# Point mutations in a minibinder against a phBC6A51-type homeodomain protein

The target was a homeodomain phBC6A51-type domain-containing protein.

Target sequence: MPRKTKLNDELIKICSENIKLGLPYSTCAKAIGITYETWANWTKYGKEGKEPYSRFYIAIQEAEAELMRECLNAVKMSMKLGDVKSAMFLLERRFGSDGYGRQSQVDVKAETKNLNVNVNATQDENEKIRREILSKLTPR

Starting binder sequence: HYSEEEISELFDDLMKAFKLLGKFFYDRRKQQYKDLGESEEEFEKSFKKMMKEMFEILKEDFIKFVSQ

Structure prediction before any mutation:
Amino acid sequence: MPRKTKLNDELIKICSENIKLGLPYSTCAKAIGITYETWANWTKYGKEGKEPYSRFYIAIQEAEAELMRECLNAVKMSMKLGDVKSAMFLLERRFGSDGYGRQSQVDVKAETKNLNVNVNATQDENEKIRREILSKLTPR
Amino acid sequence: HYSEEEISELFDDLMKAFKLLGKFFYDRRKQQYKDLGESEEEFEKSFKKMMKEMFEILKEDFIKFVSQ
């Protein structure tokens, strides 16, 4: 158990801002001068409700939620501009990575397959949605 | 006003963008569950629920957009 912690409000603010930029957790840990092991421990202590780590955990969760909202808004903006391909390219550069190592590249392929399996069930939902939209635009 | 073909193409592009978002958050969420000691089964269940919730938001906005 840490008897003395470096964690303070300034570090929490830095972490929140870096997470909102979409930076990996390992990079966020380096930015405030701690190891990833310490980062993982702070997250765990915070979820267990231990002070002052609970504020760290909550701030991280709030920053993740805001990042998610910003990504959804970016997709919505691309629809309005009629340029989804350009928006997808920018999202991939911002949140995807060409600079991951070989292990990271393998992990991405495996996760893409898992995501596709999870989306297979939504193909039927997509067809229902497509039909619903079209029915609303026709007379009757 | 959008034709049926335009709506279908816009929807397909939306799904491509949504998959890219899912790919990005999959990595982040998986790492977070790993750090917390959660099982892979609990992660997959939670991630699927999150993606469904995000998709419902996009679906409602898409319908509004192509309708007006």
């Amino acid at each position: 158990m840490p008897r003395k912690t470096k964690l303070n409000d300034e570090l929490i603010k830095i972490c929140s801002e870096n997470i909102k930029l979409g930076l990996p957790y390992s990079t966020c840990a380096k930015a405030i001068g701690i190891t990833y092991e310490t980062w993982a421990n702070w997250t765990k202590y915070g979820k267990e409700g231990k002070e002052p780590y609970s504020r760290f955990y909550i701030a991280i969760q709030e920053a993740e939620a805001e990042l998610m909202r910003e990504c959804l808004n970016a997709v919505k903006m691309s629809m309005k501009l009629g340029d989804v391909k350009s928006a997808m390219f920018l999202l991939e550069r911002r949140f995807g990575s060409d600079g991951y190592g070989r292990q990271s590249q393998v992990d991405v392929k495996a996760e893409t397959k898992n995501l596709n399996v999870n989306v297979n069930a939504t193909q039927d939902e997509n067809e229902k949605i497509r039909r619903e939209i079209l029915s609303k635009l026709t007379p009757r | 006003h959008y034709s049926e073909e335009e709506i279908s193409e816009l929807f397909d592009d939306l799904m491509k963008a949504f998959k890219l978002l899912g790919k990005f958050f999959y990595d982040r969420r998986k790492q977070q569950y790993k750090d917390l000691g959660e099982s892979e089964e609990e992660f997959e269940k939670s991630f699927k629920k999150m993606m469904k919730e995000m998709f419902e938001i996009l679906k409602e906005d898409f319908i509004k957009f192509v309708s007006q």

All structures and effects described here were computed rather than measured, and may not reflect real binding.

## Ile57→Glu/Lys64→Glu

In the binder's second helix, Ile57 grazed target Lys76, and Lys64 made no consistent contact. The mutant was predicted to be the stronger binder and became the parent sequence. Glu57 formed salt bridges with target Arg69 and Lys76, while Glu64 stayed unengaged. Charge pairing was the likely benefit, although the mutations were not tested separately.

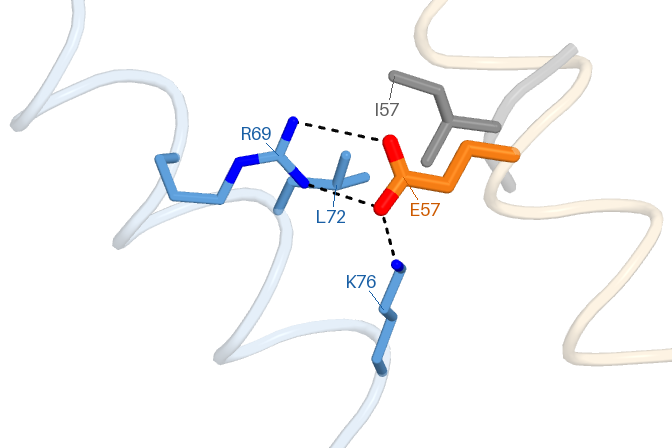
Ile57→Glu beside target Arg69, Leu72 and Lys76, with the old side chain gray, the new one orange and target residues blue. Each close-up shows one of several predicted models, with close polar atoms joined by dashes; only those that persist from model to model count as bonds in the text.

## Leu21→Ser/Arg28→Gly/Phe55→Tyr

Binder Leu21 touched target Cys71, and Phe55 touched target Ile129. Binder Arg28 paired with target Glu64 and hydrogen-bonded to the backbone of target Gly22 and Leu23. Relative to the parent sequence, predicted binding deteriorated sharply. The mutant could not be placed reliably, so its contacts were unknown. Removing both a nonpolar contact and the arginine's polar network may have been responsible.

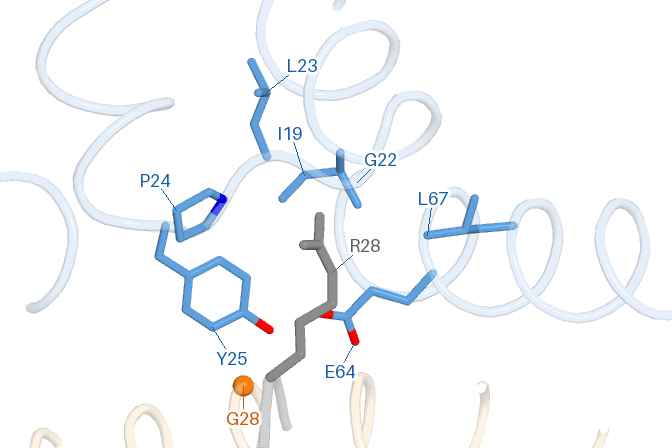
Arg28→Gly with target Gly22, Leu23, Tyr25 and Glu64.

## Phe55→His/Glu57→Tyr

Binder Phe55 lay against target Ile129, and Glu57 bridged target Arg69 and Lys76. Once these mutations were introduced, the modelled interaction weakened. His55 kept the Ile129 contact, whereas Tyr57 rested on target Leu72 and formed no salt bridges, suggesting that the lost charge mattered.

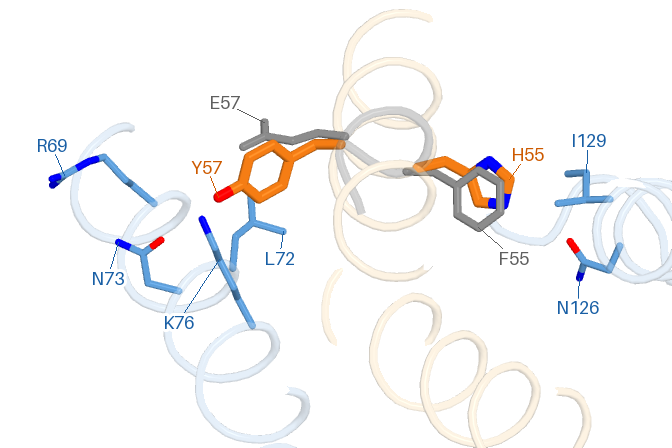
Glu57→Tyr and Phe55→His with target Arg69, Leu72, Lys76 and Ile129.

## Leu58→Ser

Leu58, in the binder's second helix, sat against target Leu72 and Val75. Predicted affinity turned out much lower. Ser58 only brushed Leu72, and a small polar side chain probably left this hydrophobic patch poorly covered.

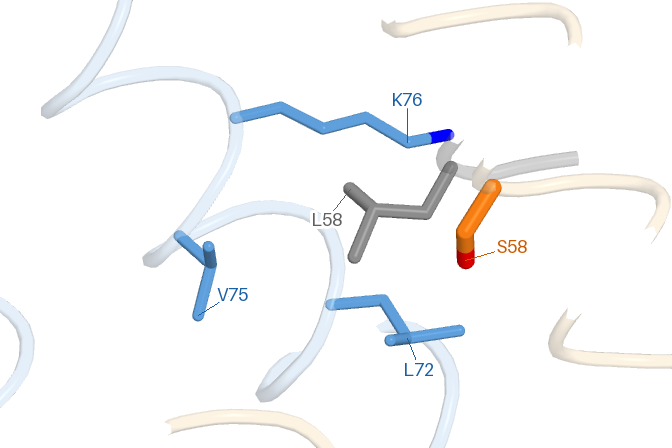
Leu58→Ser with target Leu72, Val75 and Lys76.

## Tyr2→Ile/Phe47→Tyr/Asp61→Arg

Binder Tyr2 had no regular partner, Phe47 skimmed target Leu115 and Asn118, and Asp61 formed a salt bridge with target Lys76. The mutations lowered computed affinity. Ile2 and Tyr47 behaved like their predecessors, but Arg61 put a positive charge against Lys76 in place of the salt bridge, the most plausible cause.

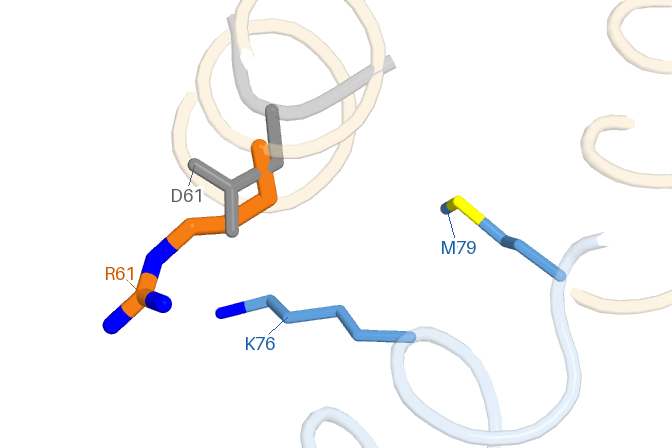
Asp61→Arg with target Lys76 and Met79.

## Tyr26→Gln/Asp27→Glu/Leu36→Asp

In the binder's first helix, Tyr26 touched target Glu111, Asp27 was unengaged, and Leu36 met target Thr43, Lys44 and Lys47. The mutant was predicted to be a weaker binder than the parent sequence. Gln26 lost Glu111, and Glu27 found no partner. Asp36 kept Lys47 and hydrogen-bonded to target Tyr57, but left Thr43 and Lys44. The cost could not be assigned to any one mutation.

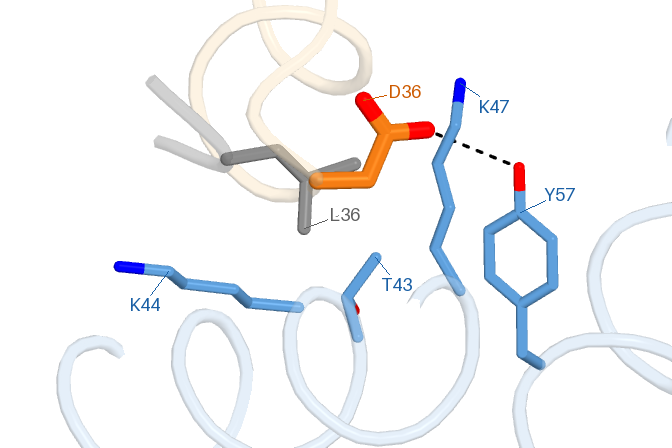
Leu36→Asp with target Thr43, Lys44, Lys47 and Tyr57.

## Leu20→Lys

Leu20, in the binder's first helix, leaned on target Glu92. Predicted binding remained about the same, and the parent sequence was retained. Lys20 made no lasting contact despite the nearby acid, suggesting that the leucine had contributed little in this background.

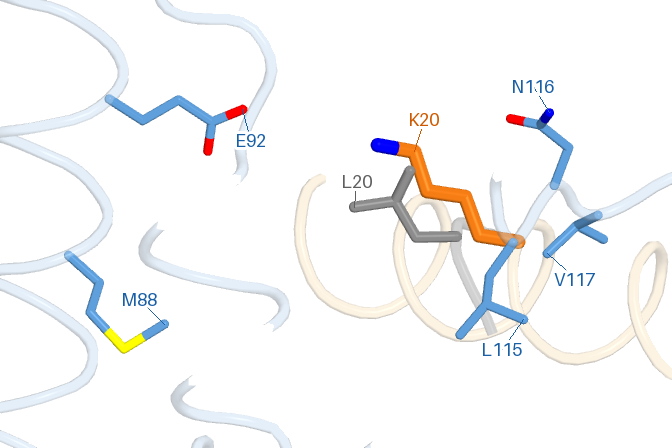
Leu20→Lys with target Met88 and Glu92.

## Met15→Glu/Asp27→Thr

Neither Met15 nor Asp27, both in the binder's first helix, contacted the target consistently. With the mutations in place, the modelled interaction was essentially unaltered, and they were not kept. Glu15 hydrogen-bonded to target Asn126, and Thr27 to target Glu111. Such bonds may merely have replaced bonds to water.

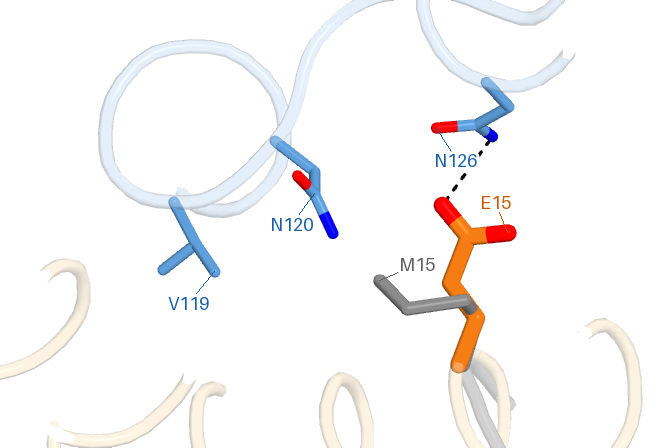
Met15→Glu with target Val119, Asn120 and Asn126.

## Leu21→Gln/Phe62→Trp

Binder Leu21 touched target Cys71, and Phe62 touched target Met79 and Ile133. Expected affinity turned out lower. Both replacements kept these partners, and Gln21 added a hydrogen bond to the backbone of target Leu72. A polar amide in nonpolar surroundings or the bulkier indole could have been costly, but the contacts did not settle this.

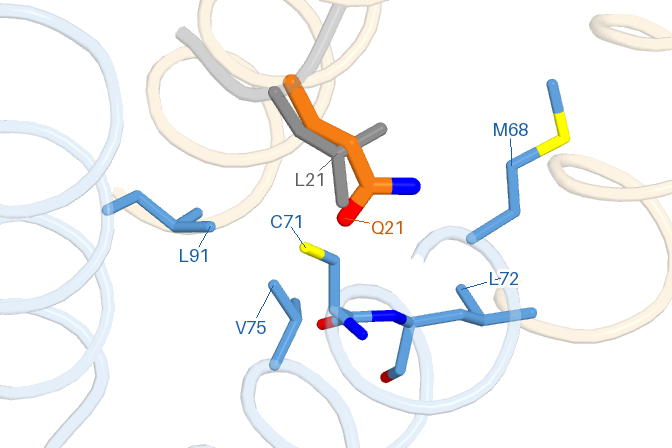
Leu21→Gln with target Cys71, Leu72 and Val75.

## Phe11→Ile/Gln32→Leu/Met54→Phe

Binder Phe11 lay against target Ile129 and Ile133, Gln32 against target Tyr25, and Met54 against target Leu72. The mutations greatly lowered predicted affinity. Leu32 added target Thr43 and Phe54 added target Met68, while Ile11 exchanged Ile129 for target Arg130. Binder Leu14 also lost target Met79. Losing the ring at position 11 or crowding position 54 may have outweighed the gains.

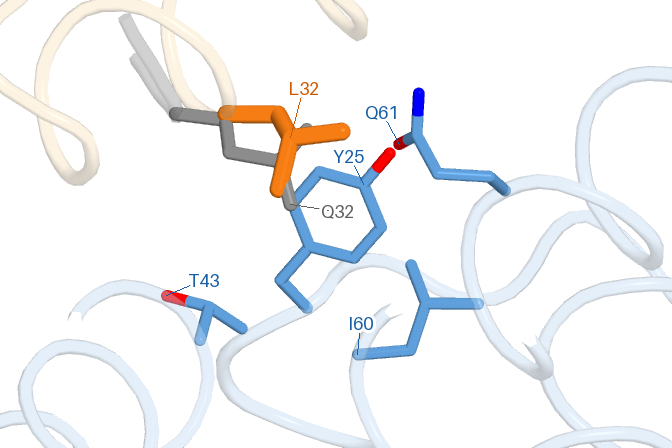
Gln32→Leu with target Tyr25, Thr43, Ile60 and Gln61.

## Asp12→Ala/Glu57→Ile

Binder Asp12 formed a salt bridge with target Arg130, and Glu57 paired with target Arg69 and Lys76. The mutant was predicted to be a far weaker binder than the parent sequence. Ala12 was disengaged, and the restored Ile57 only grazed Lys76. Removing acids from both helices probably left these basic residues without their partners.

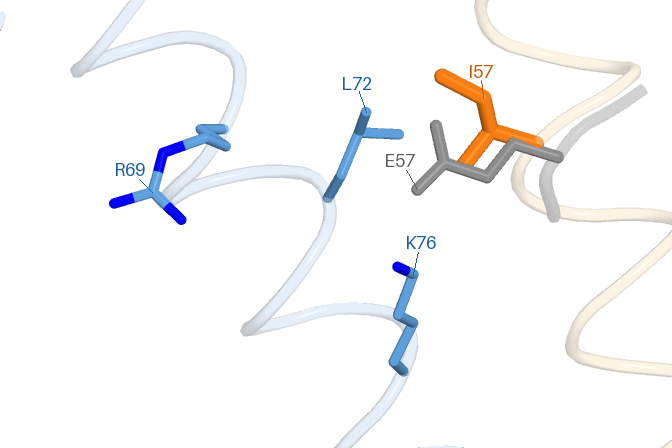
Glu57→Ile with target Arg69, Leu72 and Lys76.

## Leu36→Ala

Leu36, near the end of the binder's first helix, touched target Thr43, Lys44 and Lys47. Predicted binding improved, and the mutant became the parent sequence. Ala36 kept only Lys47, but binder Asp35 reached Thr43 and binder Gln31 regained a hydrogen bond to target Tyr36. A small, helix-favoring residue may have let its neighbors settle against the target.

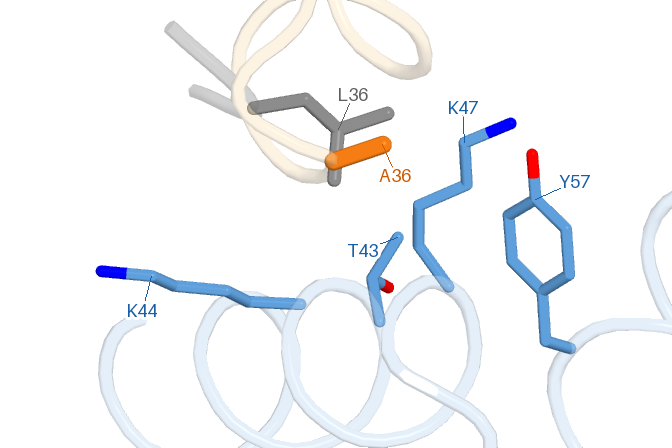
Leu36→Ala with target Thr43, Lys44, Lys47 and Tyr57.

## Lys23→Gln

Lys23, in the binder's first helix, rested on target Val108. After the mutation, the modelled interaction was about as strong as before, so the parent sequence stood. Gln23 touched target Thr112 and Leu115 instead, and binder Lys59 lost a salt bridge to target Glu132. Position 23 apparently did not require a charge.

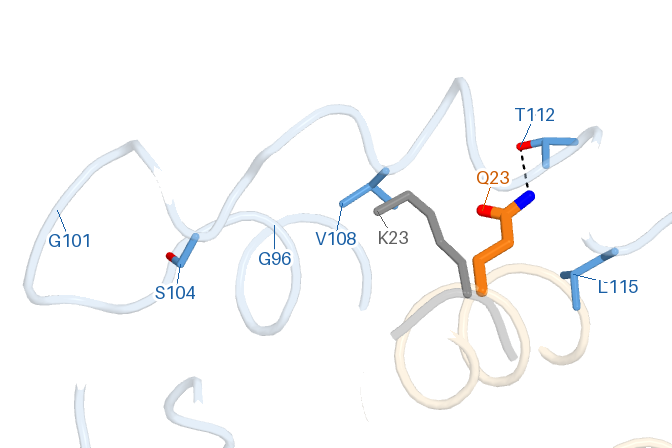
Lys23→Gln with target Val108, Thr112 and Leu115.

## Arg28→Thr/Gln31→Met/Val66→Ile

Binder Arg28 engaged target Glu64 and the backbone of target Gly22 and Leu23. Binder Gln31 hydrogen-bonded to target Tyr36, and Val66 touched target Leu137. Computed affinity turned out much lower. Thr28 reached only target Tyr25, Met31 touched both tyrosines without hydrogen bonding, and Ile66 made only glancing contacts. As with the Gly28 mutant, loss of the arginine's network was a likely cause, though it was never isolated.

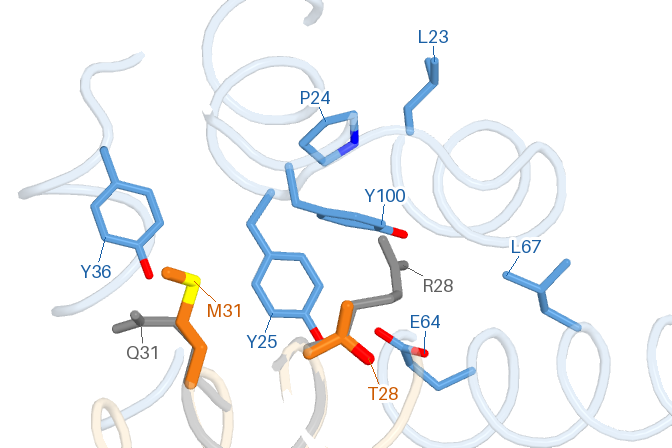
Arg28→Thr and Gln31→Met with target Leu23, Tyr25, Tyr36 and Glu64.

## Glu38→Tyr/Met54→Leu

Glu38, in the loop between the binder's helices, paired with target Lys47, and Met54 touched target Met68 and Leu72. The mutations left predicted affinity roughly unchanged and were not carried forward. Tyr38 lay against Lys47, and Leu54 kept Met68. The loop salt bridge seemed dispensable, and leucine appeared an adequate substitute for methionine.

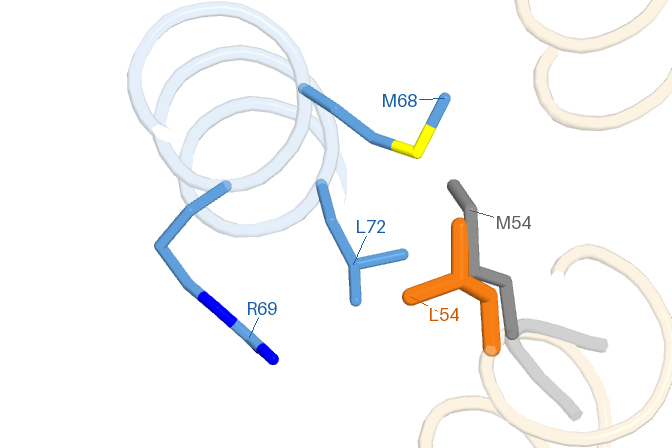
Met54→Leu with target Met68, Arg69 and Leu72.

## Gln31→Val/Met54→Glu

Binder Gln31 hydrogen-bonded to target Tyr36, while Met54 covered target Met68 and Leu72. The mutant was predicted to bind more weakly than the parent sequence. Val31 touched target Tyr25 instead, and Glu54 kept only Leu72. The missing hydrogen bond, a charge on a nonpolar surface, or both could have accounted for this.

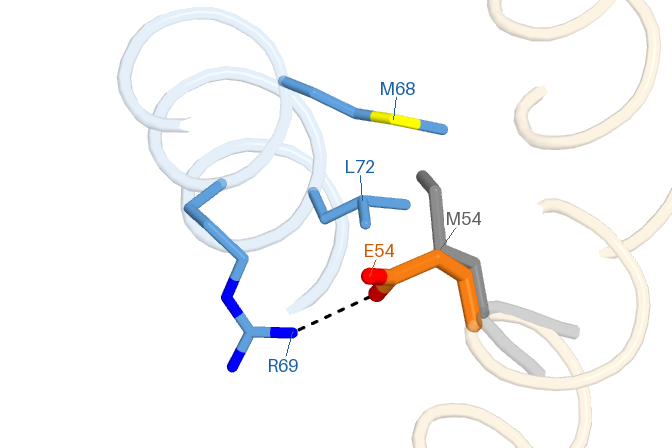
Met54→Glu with target Met68, Arg69 and Leu72.

## Phe24→Ala/Arg29→Gln/Gln32→Phe

In the binder's first helix, Phe24 touched target Gly22, Leu67 and Phe95, Arg29 skimmed target Gln61, Glu64 and Met68, and Gln32 met target Tyr25. Predicted binding improved, and the mutant became the parent sequence. Phe32 nestled among target Tyr25, Thr43, Tyr57, Ile60 and Gln61. Ala24 kept Phe95, which binder Phe25 now also reached, and Gln29 remained marginal. The ring probably filled a pocket that Gln32 and Leu32 had not, although its contribution was not isolated.

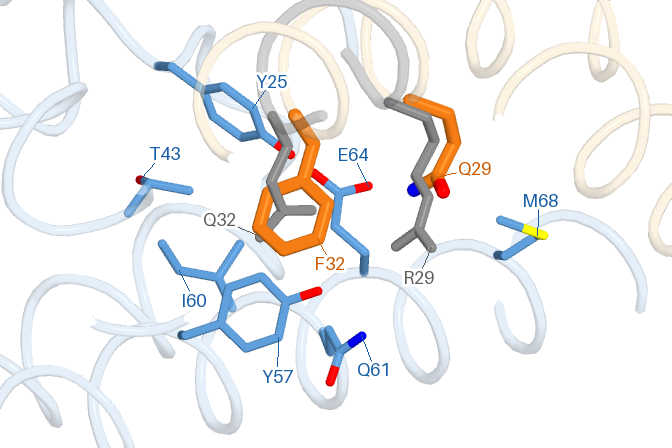
Gln32→Phe and Arg29→Gln with target Tyr25, Thr43, Tyr57, Ile60, Gln61 and Glu64.

## Leu21→Glu

Binder Leu21 now lay against target Cys71 and Leu72. Once the mutation was introduced, the modelled interaction weakened greatly. Glu21 kept only Cys71, while binder Leu20 lost target Met88 and binder Phe25 lost target Phe95. Burying a carboxylate was probably costly, consistent with the poorer predictions for the mutants containing Ser21 or Gln21.

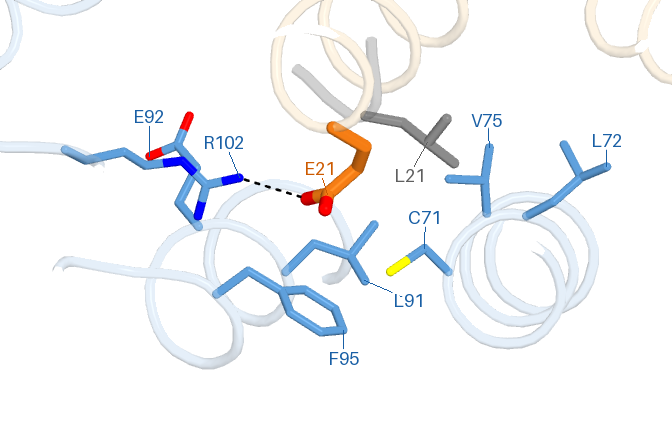
Leu21→Glu with target Cys71, Leu72, Val75 and Phe95.

## Final design and target preferences

The best design carried Phe24→Ala/Arg29→Gln/Gln32→Phe/Leu36→Ala/Ile57→Glu/Lys64→Glu. It had a confidently modelled interface and was predicted to bind far better than the starting binder.

Final binder sequence: HYSEEEISELFDDLMKAFKLLGKAFYDRQKQFYKDAGESEEEFEKSFKKMMKEMFEELKEDFIEFVSQ

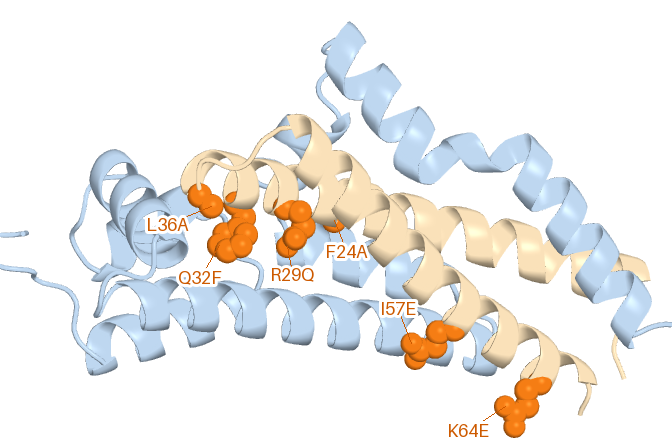
The final complex, with the target pale blue, the binder pale orange and side chains that differ from the start as orange spheres.

The predictions favored nonpolar side chains along the target helix bearing Met68, Cys71, Leu72, Val75 and Met79. Binder Leu21 and Leu58 had the clearest support, since a single polar replacement at either was very costly. Methionine or leucine suited binder position 54, and binder Phe11 and Phe62 covered the region around target Ile133. At the far end of the first helix, the favored design placed an aromatic ring at position 32, between target Tyr25 and Tyr57, and a small residue at position 36.

Around this core, the predictions favored complementary polar groups, although the evidence came from combined mutations. Acids at binder positions 12, 57 and 61 faced target Arg130, Arg69 and Lys76. Binder Arg28 engaged target Glu64 and the Gly22–Leu23 backbone, and binder Gln31 hydrogen-bonded to target Tyr36. Positions 15, 20, 23, 27 and 38 of the binder tolerated substitution. The predictions argued against polar residues at binder positions 21 and 58, a shortened side chain at position 28, and neutral or positive replacements for the acids at positions 12, 57 and 61.